Biochemist: How does a small protein grip a site where exposed strand edges need hydrogen-bond partners and greasy side chains lie among charged ones? Our target is a DUF695 domain-containing protein from Bacteroidota, and we start from a 64-residue minibinder.

Target: MRIIYILLCLLMLLSCNNKKMEASQKKTVTLNVGSTVQNINDAEHTLLEFEIENKTCFALINQQFRGYKYKKDFPISLWITVETRNKNPNGHPIESEALLFNKIEDSLIQILAASTPFCFIGRTTRDDYREIMIYGADKKQLSEIMNRFVQKNTFGRNITFQIDNDVNWENVGGFY

Starting binder: MARLYLSELGLPPEEVDLREGESVTLIARVDGREYEVRIRYRPPRARLAGVKRQYSVRVEELER

Structure prediction before any mutation:
Amino acid sequence: MRIIYILLCLLMLLSCNNKKMEASQKKTVTLNVGSTVQNINDAEHTLLEFEIENKTCFALINQQFRGYKYKKDFPISLWITVETRNKNPNGHPIESEALLFNKIEDSLIQILAASTPFCFIGRTTRDDYREIMIYGADKKQLSEIMNRFVQKNTFGRNITFQIDNDVNWENVGGFY
Amino acid sequence: MARLYLSELGLPPEEVDLREGESVTLIARVDGREYEVRIRYRPPRARLAGVKRQYSVRVEELER
């Protein structure tokens, strides 16, 4: 009889602890180089999970540019596309691929920050490639910077870019 | 229930299960600095076609 009561109490304890509202978990992770965490520090971002043609995609979007009142000062969209090679079976980049992308992004942001004013909108993860989304002020200057960046590419991944006039930021409106 | 892939934030590839309205708090260490990463599963509000899930992400550096 007492063994039955102990077993029932254990089952009730297991059942009762599932009702925690607003669970908060604490977990420590360690990164060495090129962390998105450092790039998005002291800012609110939105992570979107979306589907295109039955493929899961992600976008990490800087919320400081929602309703941004200075869009006209940055009328030039710059989209950088970076090849993805190594993916998990679920389609997401493996850790080494993600770290490589972080190095590419950090290098690009560092070069832009040293050269020209810009707005870093965010990044996407799509099937076979990732994107970096930027608005800048001067089309010619951005083109020269990006031509040099691509020419000096030693990362072992194909990198391409597209520059367009987009004074109203139409290319990113859907992310907000 | 949604499975959050931490690699999308540049963190080591791990999965965290969240229900809508739930949050997770992570401590990330990068170059000897610590960051608090708070992620909350939100109702979708973005106008992008095909949005399935939306999360708010806040990062704050902890003491130096």
């Amino acid at each position: 009889m007492r063994i039955i009561y102990i077993l029932l109490c254990l089952l009730m304890l297991l059942s009762c602890n599932n009702k925690k509202m607003e669970a908060s978990q604490k977990k420590t992770v360690t990164l060495n180089v090129g962390s998105t965490v450092q790039n998005i520090n002291d800012a609110e971002h939105t992570l979107l999970e979306f589907e295109i043609e039955n493929k899961t995609c992600f976008a990490l979007i800087n919320q400081q540019f929602r309703g941004y009142k200075y869009k006209k000062d940055f009328p030039i969209s710059l989209w950088i596309t970076v090849e993805t090679r190594n993916k998990n079976p679920n389609g997401h980049p493996i850790e080494s691929e993600a770290l490589l992308f972080n190095k590419i992004e950090d290098s690009l942001i560092q070069i832009l920050a040293a050269s020209t004013p810009f707005c870093f909108i965010g990044r996407t993860t799509r099937d076979d490639y990732r994107e970096i989304m930027i608005y800048g002020a001067d089309k010619k200057q951005l083109s020269e910077i990006m031509n040099r960046f691509v020419q000096k590419n030693t990362f072992g991944r194909n990198i391409t870019f597209q520059i367009d006039n987009d004074v109203n930021w139409e290319n990113v409106g859907g992310f907000y | 229930m949604a499975r959050l892939y931490l690699s999308e934030l540049g963190l080591p590839p791990e999965e965290v299960d969240l229900r809508e309205g739930e949050s997770v708090t992570l401590i990330a260490r990068v170059d000897g600095r610590e960051y608090e990463v708070r992620i909350r599963y939100r109702p979708p509000r973005a106008r992008l076609a095909g949005v399935k899930r939306q999360y708010s992400v806040r990062v704050e550096e902890l003491e130096r």

Structural biologist: Every structure and outcome here is a computed prediction about the interface, not a measurement. Each variant is compared with the baseline, the best design so far, and only a favored variant replaces it.

Biochemist: Take Y55→A. The binder's tyrosine lies against target L47, and their backbones hydrogen-bond.

Structural biologist: The calculation disfavors it. Alanine keeps the backbone bond but loses the side-chain contact, so a methyl group may be too small for this strand position.

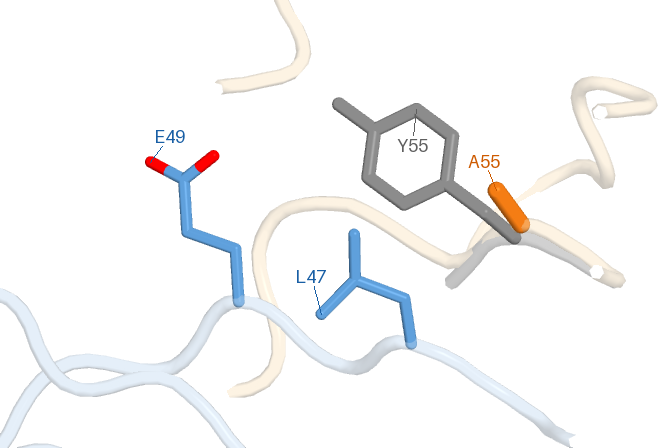
Close-up of Y55→A with target L47 and E49, showing the old side chain in gray, the new in orange and the target's residues in blue. In every panel, a dashed line is a polar contact in that particular model; the text goes by what most predictions agree on, which may be fewer bonds.

Biochemist: What about R53→H + Q54→E? R53 has a backbone bond, packing and a salt bridge with target E49, while Q54 touches target T46 and L48.

Structural biologist: The pair is favored and becomes the baseline. The salt bridge goes, the other contacts stay, and binder R45 nears the similarly charged target R66. That doesn't explain the gain, and neither mutation can be credited alone.

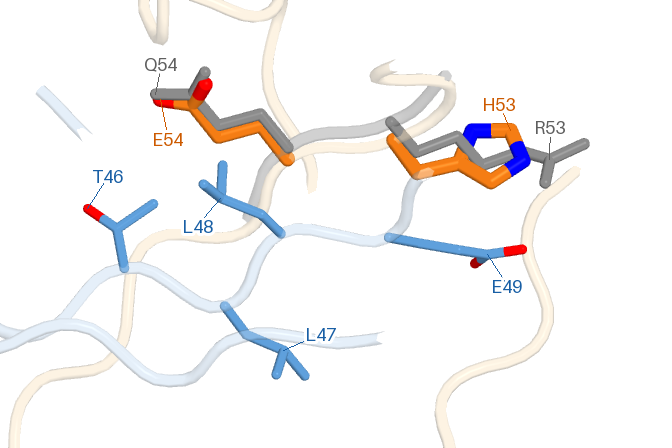
R53→H + Q54→E with target T46, L47, L48 and E49.

Biochemist: And K52→R? The lysine rests against target E51 and pairs its backbone with target E49.

Structural biologist: The calculation is indifferent. Arginine keeps the pairing and forms a salt bridge with E51, perhaps offset by contacts lost around target Q25, K27 and V29.

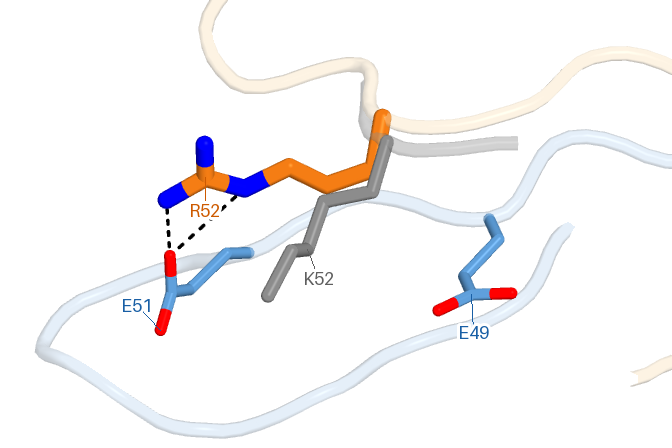
K52→R beside target E49 and E51.

Biochemist: How does Y5→V + H53→K fare? Y5 touches target F58 and H92, and H53 has backbone and side-chain contact with target E49.

Structural biologist: About level with the baseline. Valine reaches only F58, lysine preserves the E49 contacts, and binder V59 gains target V37. Neither ring seems essential, though the effects could cancel.

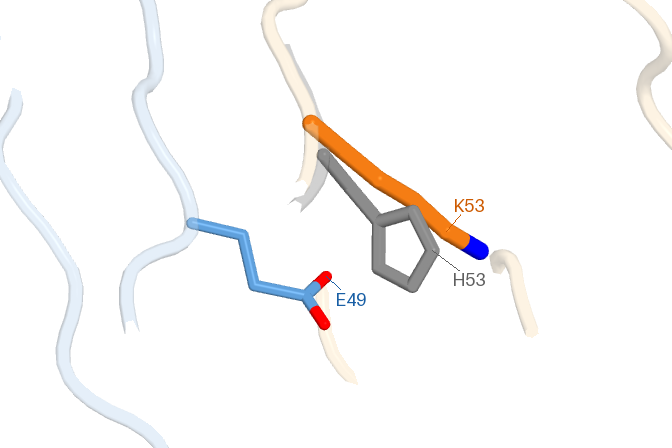
H53→K beside target E49.

Biochemist: Consider E8→W. This loop glutamate touches target L47 and F58, hydrogen-bonds to T125 and forms a salt bridge with R130.

Structural biologist: It is disfavored. Tryptophan meets target F58 and H92, but the polar links vanish and the binder repositions, losing contacts from its L9, P12 and P13. A bulky ring seems a poor substitute for the carboxylate.

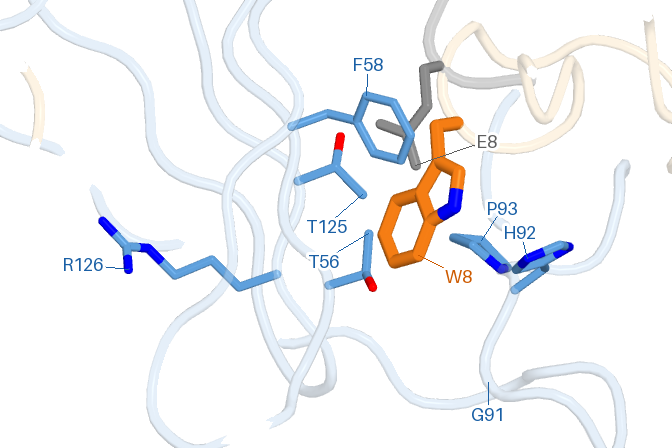
E8→W with target F58, H92, T125 and neighbors, the old binder overlaid on the new pose.

Biochemist: What of E15→Y? The glutamate only grazes target K27 and N90.

Structural biologist: The calculation sees little difference. Tyrosine finds no lasting partner, as might suit a peripheral position, although binder Y5 and E8 lose some contacts.

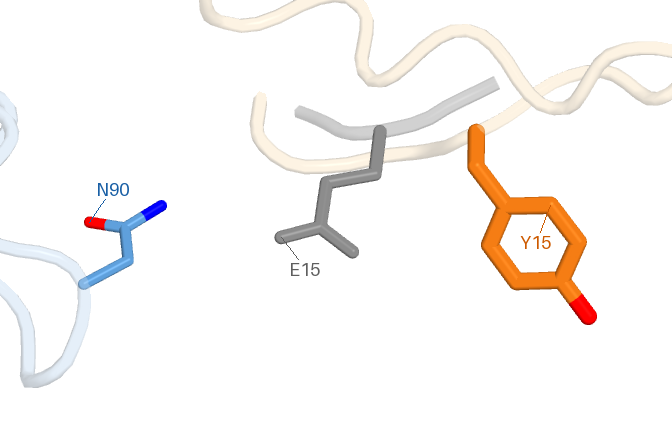
E15→Y near target N90.

Biochemist: Suppose K52→N, replacing the lysine that lies against target E51.

Structural biologist: That is disfavored by the calculation. The backbone bond to target E49 survives, but the E51 contact goes, as does binder R58's salt bridge with target E44. Since arginine is tolerated, a long, positive side chain probably suits this acidic stretch.

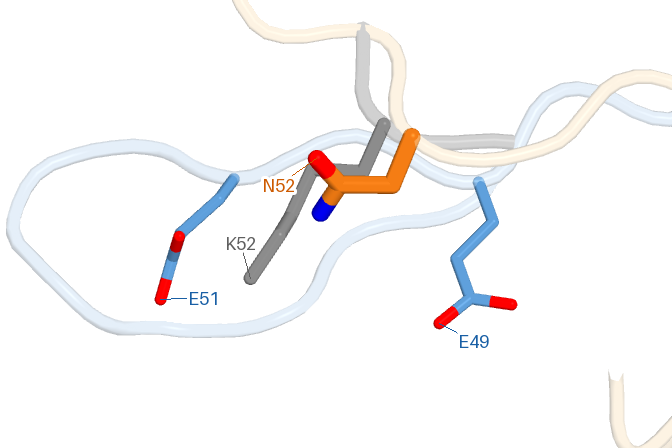
K52→N with target E49 and E51.

Biochemist: And V57→I? The valine sits against target H45 and pairs with its backbone.

Structural biologist: Neither favored nor disfavored. Isoleucine keeps both interactions and also reaches target L47, so there seems to be room for an extra carbon but little reward.

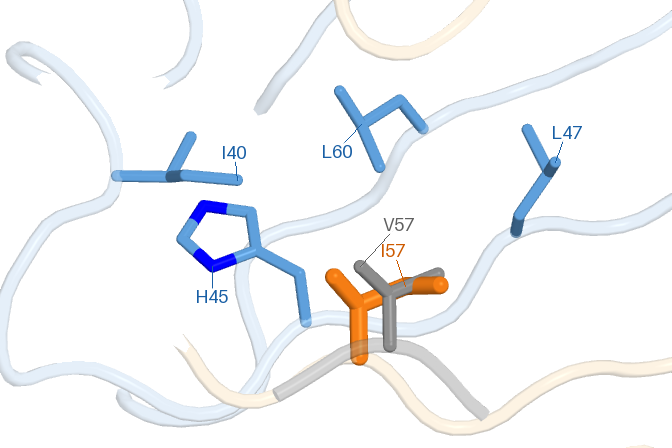
V57→I among target I40, H45, L47 and L60.

Biochemist: What happens with R42→S + Y55→H? R42 brushes target E44 and T46, and Y55 lies against target L47.

Structural biologist: The result is essentially unchanged. Serine makes no stable contact, and histidine keeps only the backbone bond to L47. Alanine loses the same packing and is disfavored, so that contact cannot be the whole story. A ring at 55 may help, though the accompanying mutation clouds the comparison.

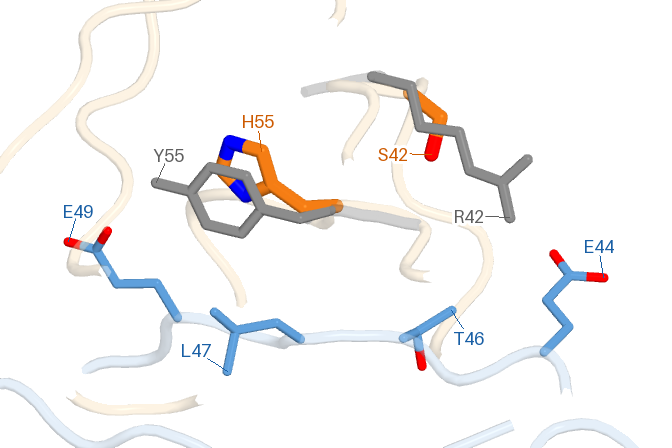
R42→S + Y55→H with target E44, T46, L47 and E49.

Biochemist: Take Y5→D, at the tyrosine touching target F58 and H92.

Structural biologist: The calculation favors it, and it joins the baseline. Aspartate has no persistent target contact, but binder L4 now meets target L47 and F58, and binder L9 meets L47, while E8 leaves L47 and T125. The gain may come from leucines taking over this nonpolar patch, a rearrangement not seen with valine at 5.

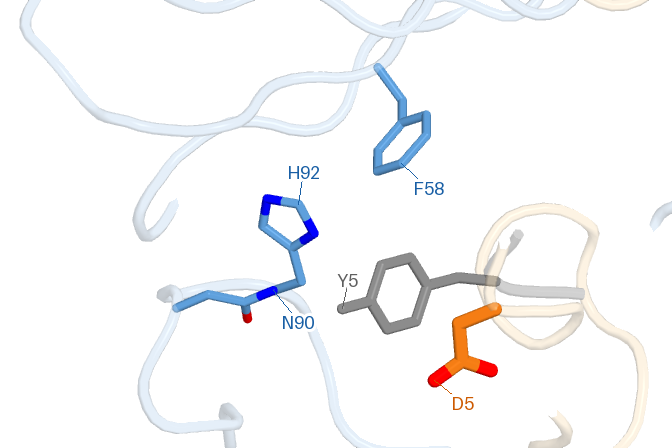
Y5→D with target F58, N90 and H92.

Biochemist: How about V59→I? This valine nestles among target V37, I40 and N41, with a backbone bond to D42.

Structural biologist: It comes out disfavored. Isoleucine retains only I40 and the backbone bond, and the binder's A28 and V37 both lose the target's V37. The larger side chain probably wedges a snug cluster apart.

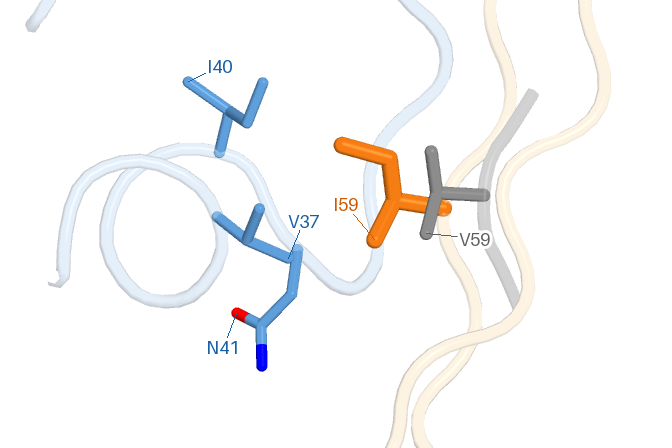
V59→I with target V37, I40 and N41.

Biochemist: And E8→K? In this baseline, the glutamate touches target F58 and hydrogen-bonds to target H92.

Structural biologist: The calculation strongly disfavors it. Lysine still touches F58 and bonds to H92 through the backbone, but the binder settles differently. Despite some new contacts, its L4 loses target L47, and its V37 and V59 lose target V37. With tryptophan also disfavored, the acid may help set the binder's placement.

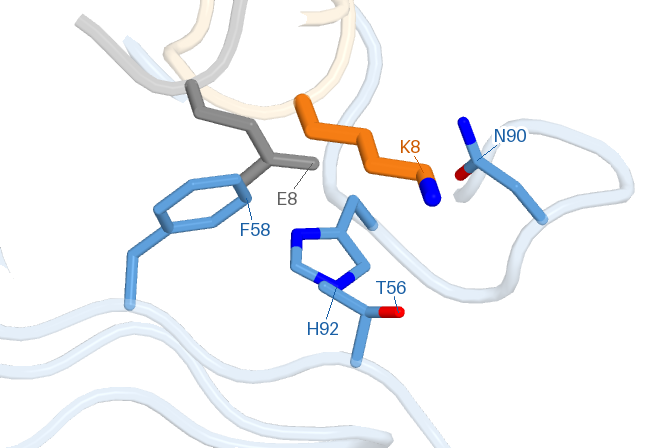
E8→K with target T56, F58, N90 and H92, the old binder overlaid on the new pose.

Biochemist: What does E15→Y do on the current baseline, where E15 has no stable target partner?

Structural biologist: Here it is favored and carried forward. Tyrosine has no partner either, but binder L9 gains target L60 and binder A28 gains target L31. The effect looks indirect and, given the earlier neutral result, may depend on Y5→D.

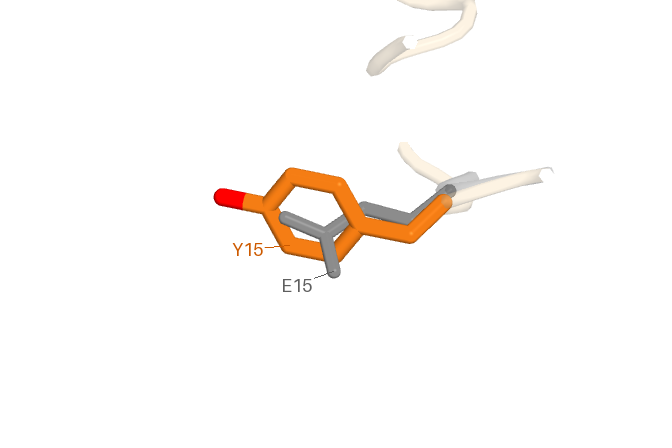
E15→Y, with no target residue close enough to draw.

Biochemist: Consider Y35→T. The tyrosine spans target V37, Q38 and N41 and hydrogen-bonds to Q38.

Structural biologist: That is heavily disfavored. Threonine holds none of them, the binder moves, and its L4, L9 and P12 lose contacts. The long ring and hydroxyl likely anchor it against this helix.

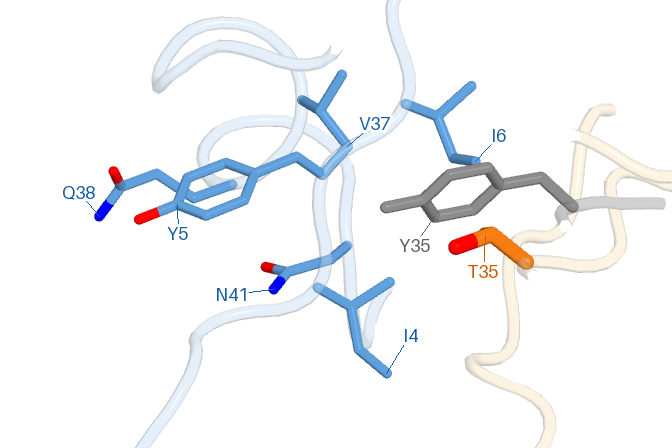
Y35→T with target I4, Y5, I6, V37, Q38 and N41.

Biochemist: And R29→Q? The arginine's backbone pairs with target V29 and L31.

Structural biologist: It makes no appreciable difference to the calculation. Glutamine keeps the pairing and touches target T28, while binder A28 loses target V37. The backbone presumably does the work here.

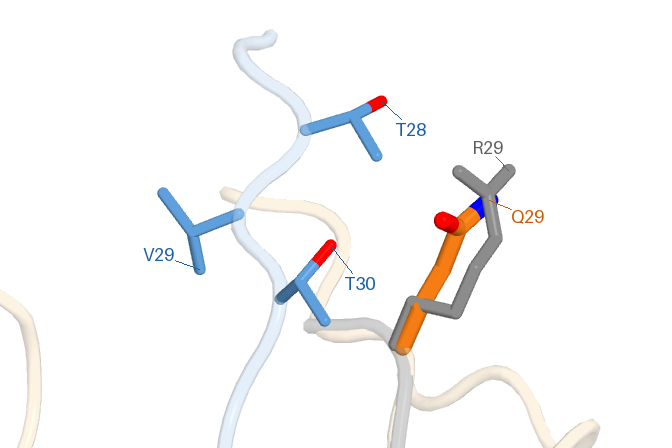
R29→Q along target T28, V29 and T30.

Biochemist: What about E14→W, where the glutamate forms a salt bridge with target K27?

Structural biologist: The variant is disfavored. Tryptophan contacts target K19, M21 and V29, and binder H53 gains a hydrogen bond to target E49, but binder L4, E8 and I27 lose contacts. The new packing apparently cannot repay those losses and the missing charge pair.

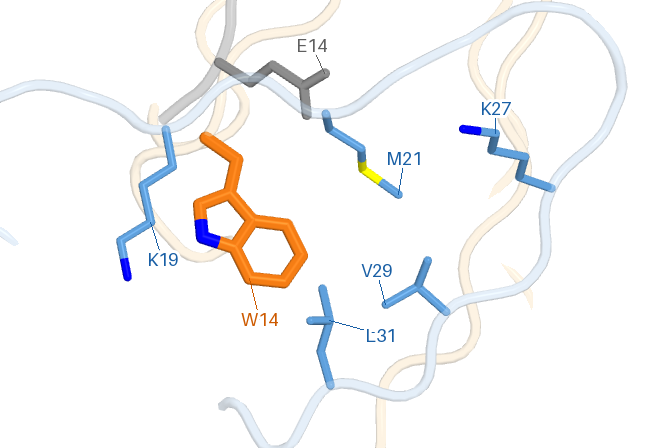
E14→W with target K19, M21, K27, V29 and L31.

Biochemist: Take V37→T. The binder's V37 rests against the target's own V37.

Structural biologist: It is disfavored by a wide margin. Threonine loses that contact and the binder changes position, giving up contacts with target F58, V29 and K26. The shapes are alike, so the likely problem is a hydroxyl replacing a methyl in a nonpolar cluster.

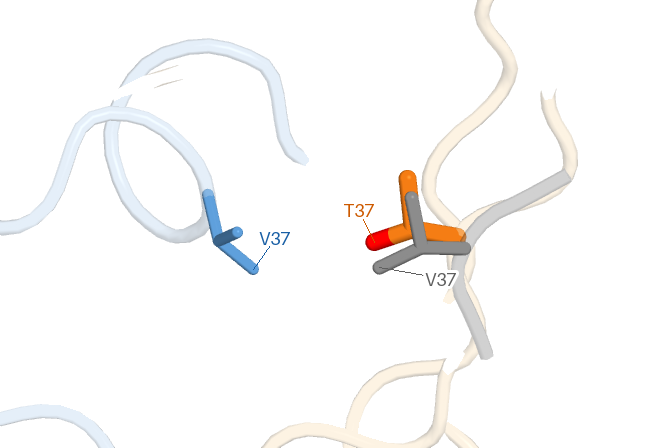
Binder V37→T opposite target V37.

Biochemist: Which design is best overall?

Structural biologist: The one carrying Y5→D + E15→Y + R53→H + Q54→E. It is strongly favored over the start, with a confidently predicted interface, though whether it really binds is unknown.

Final binder: MARLDLSELGLPPEYVDLREGESVTLIARVDGREYEVRIRYRPPRARLAGVKHEYSVRVEELER

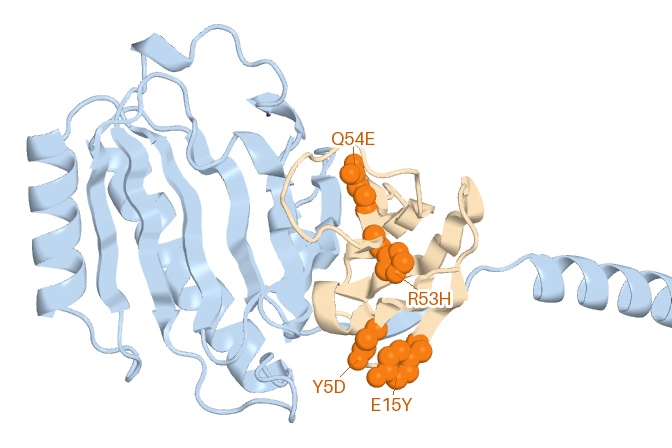
The whole final complex, with the target pale blue, the binder pale orange and side chains differing from the start as orange spheres.

Biochemist: So what does this target want from a binder?

Structural biologist: The predictions favor backbone pairing along its exposed strands: binder 27 and 29 with target K27, V29 and L31, and binder 52 through 57 with target H45, L47 and E49. Side chains there have some latitude, although 52 prefers a long positive residue and 55 perhaps a ring.

The target's helix around V37 is more demanding. The calculation favors a tyrosine at binder 35 that reaches target Q38, and compact, nonpolar valines at binder 37 and 59. Elsewhere, the best model has binder leucines 4 and 9 covering target L47, F58 and L60, with glutamates at 8 and 14 meeting target H92 and K27.

The predictions argue against shrinking 35, making 37 polar, enlarging 59, reversing the charge at 8, or trading either of those glutamates for tryptophan. They also suggest watching positions such as 5 and 15, where a favored residue need not touch the target at all.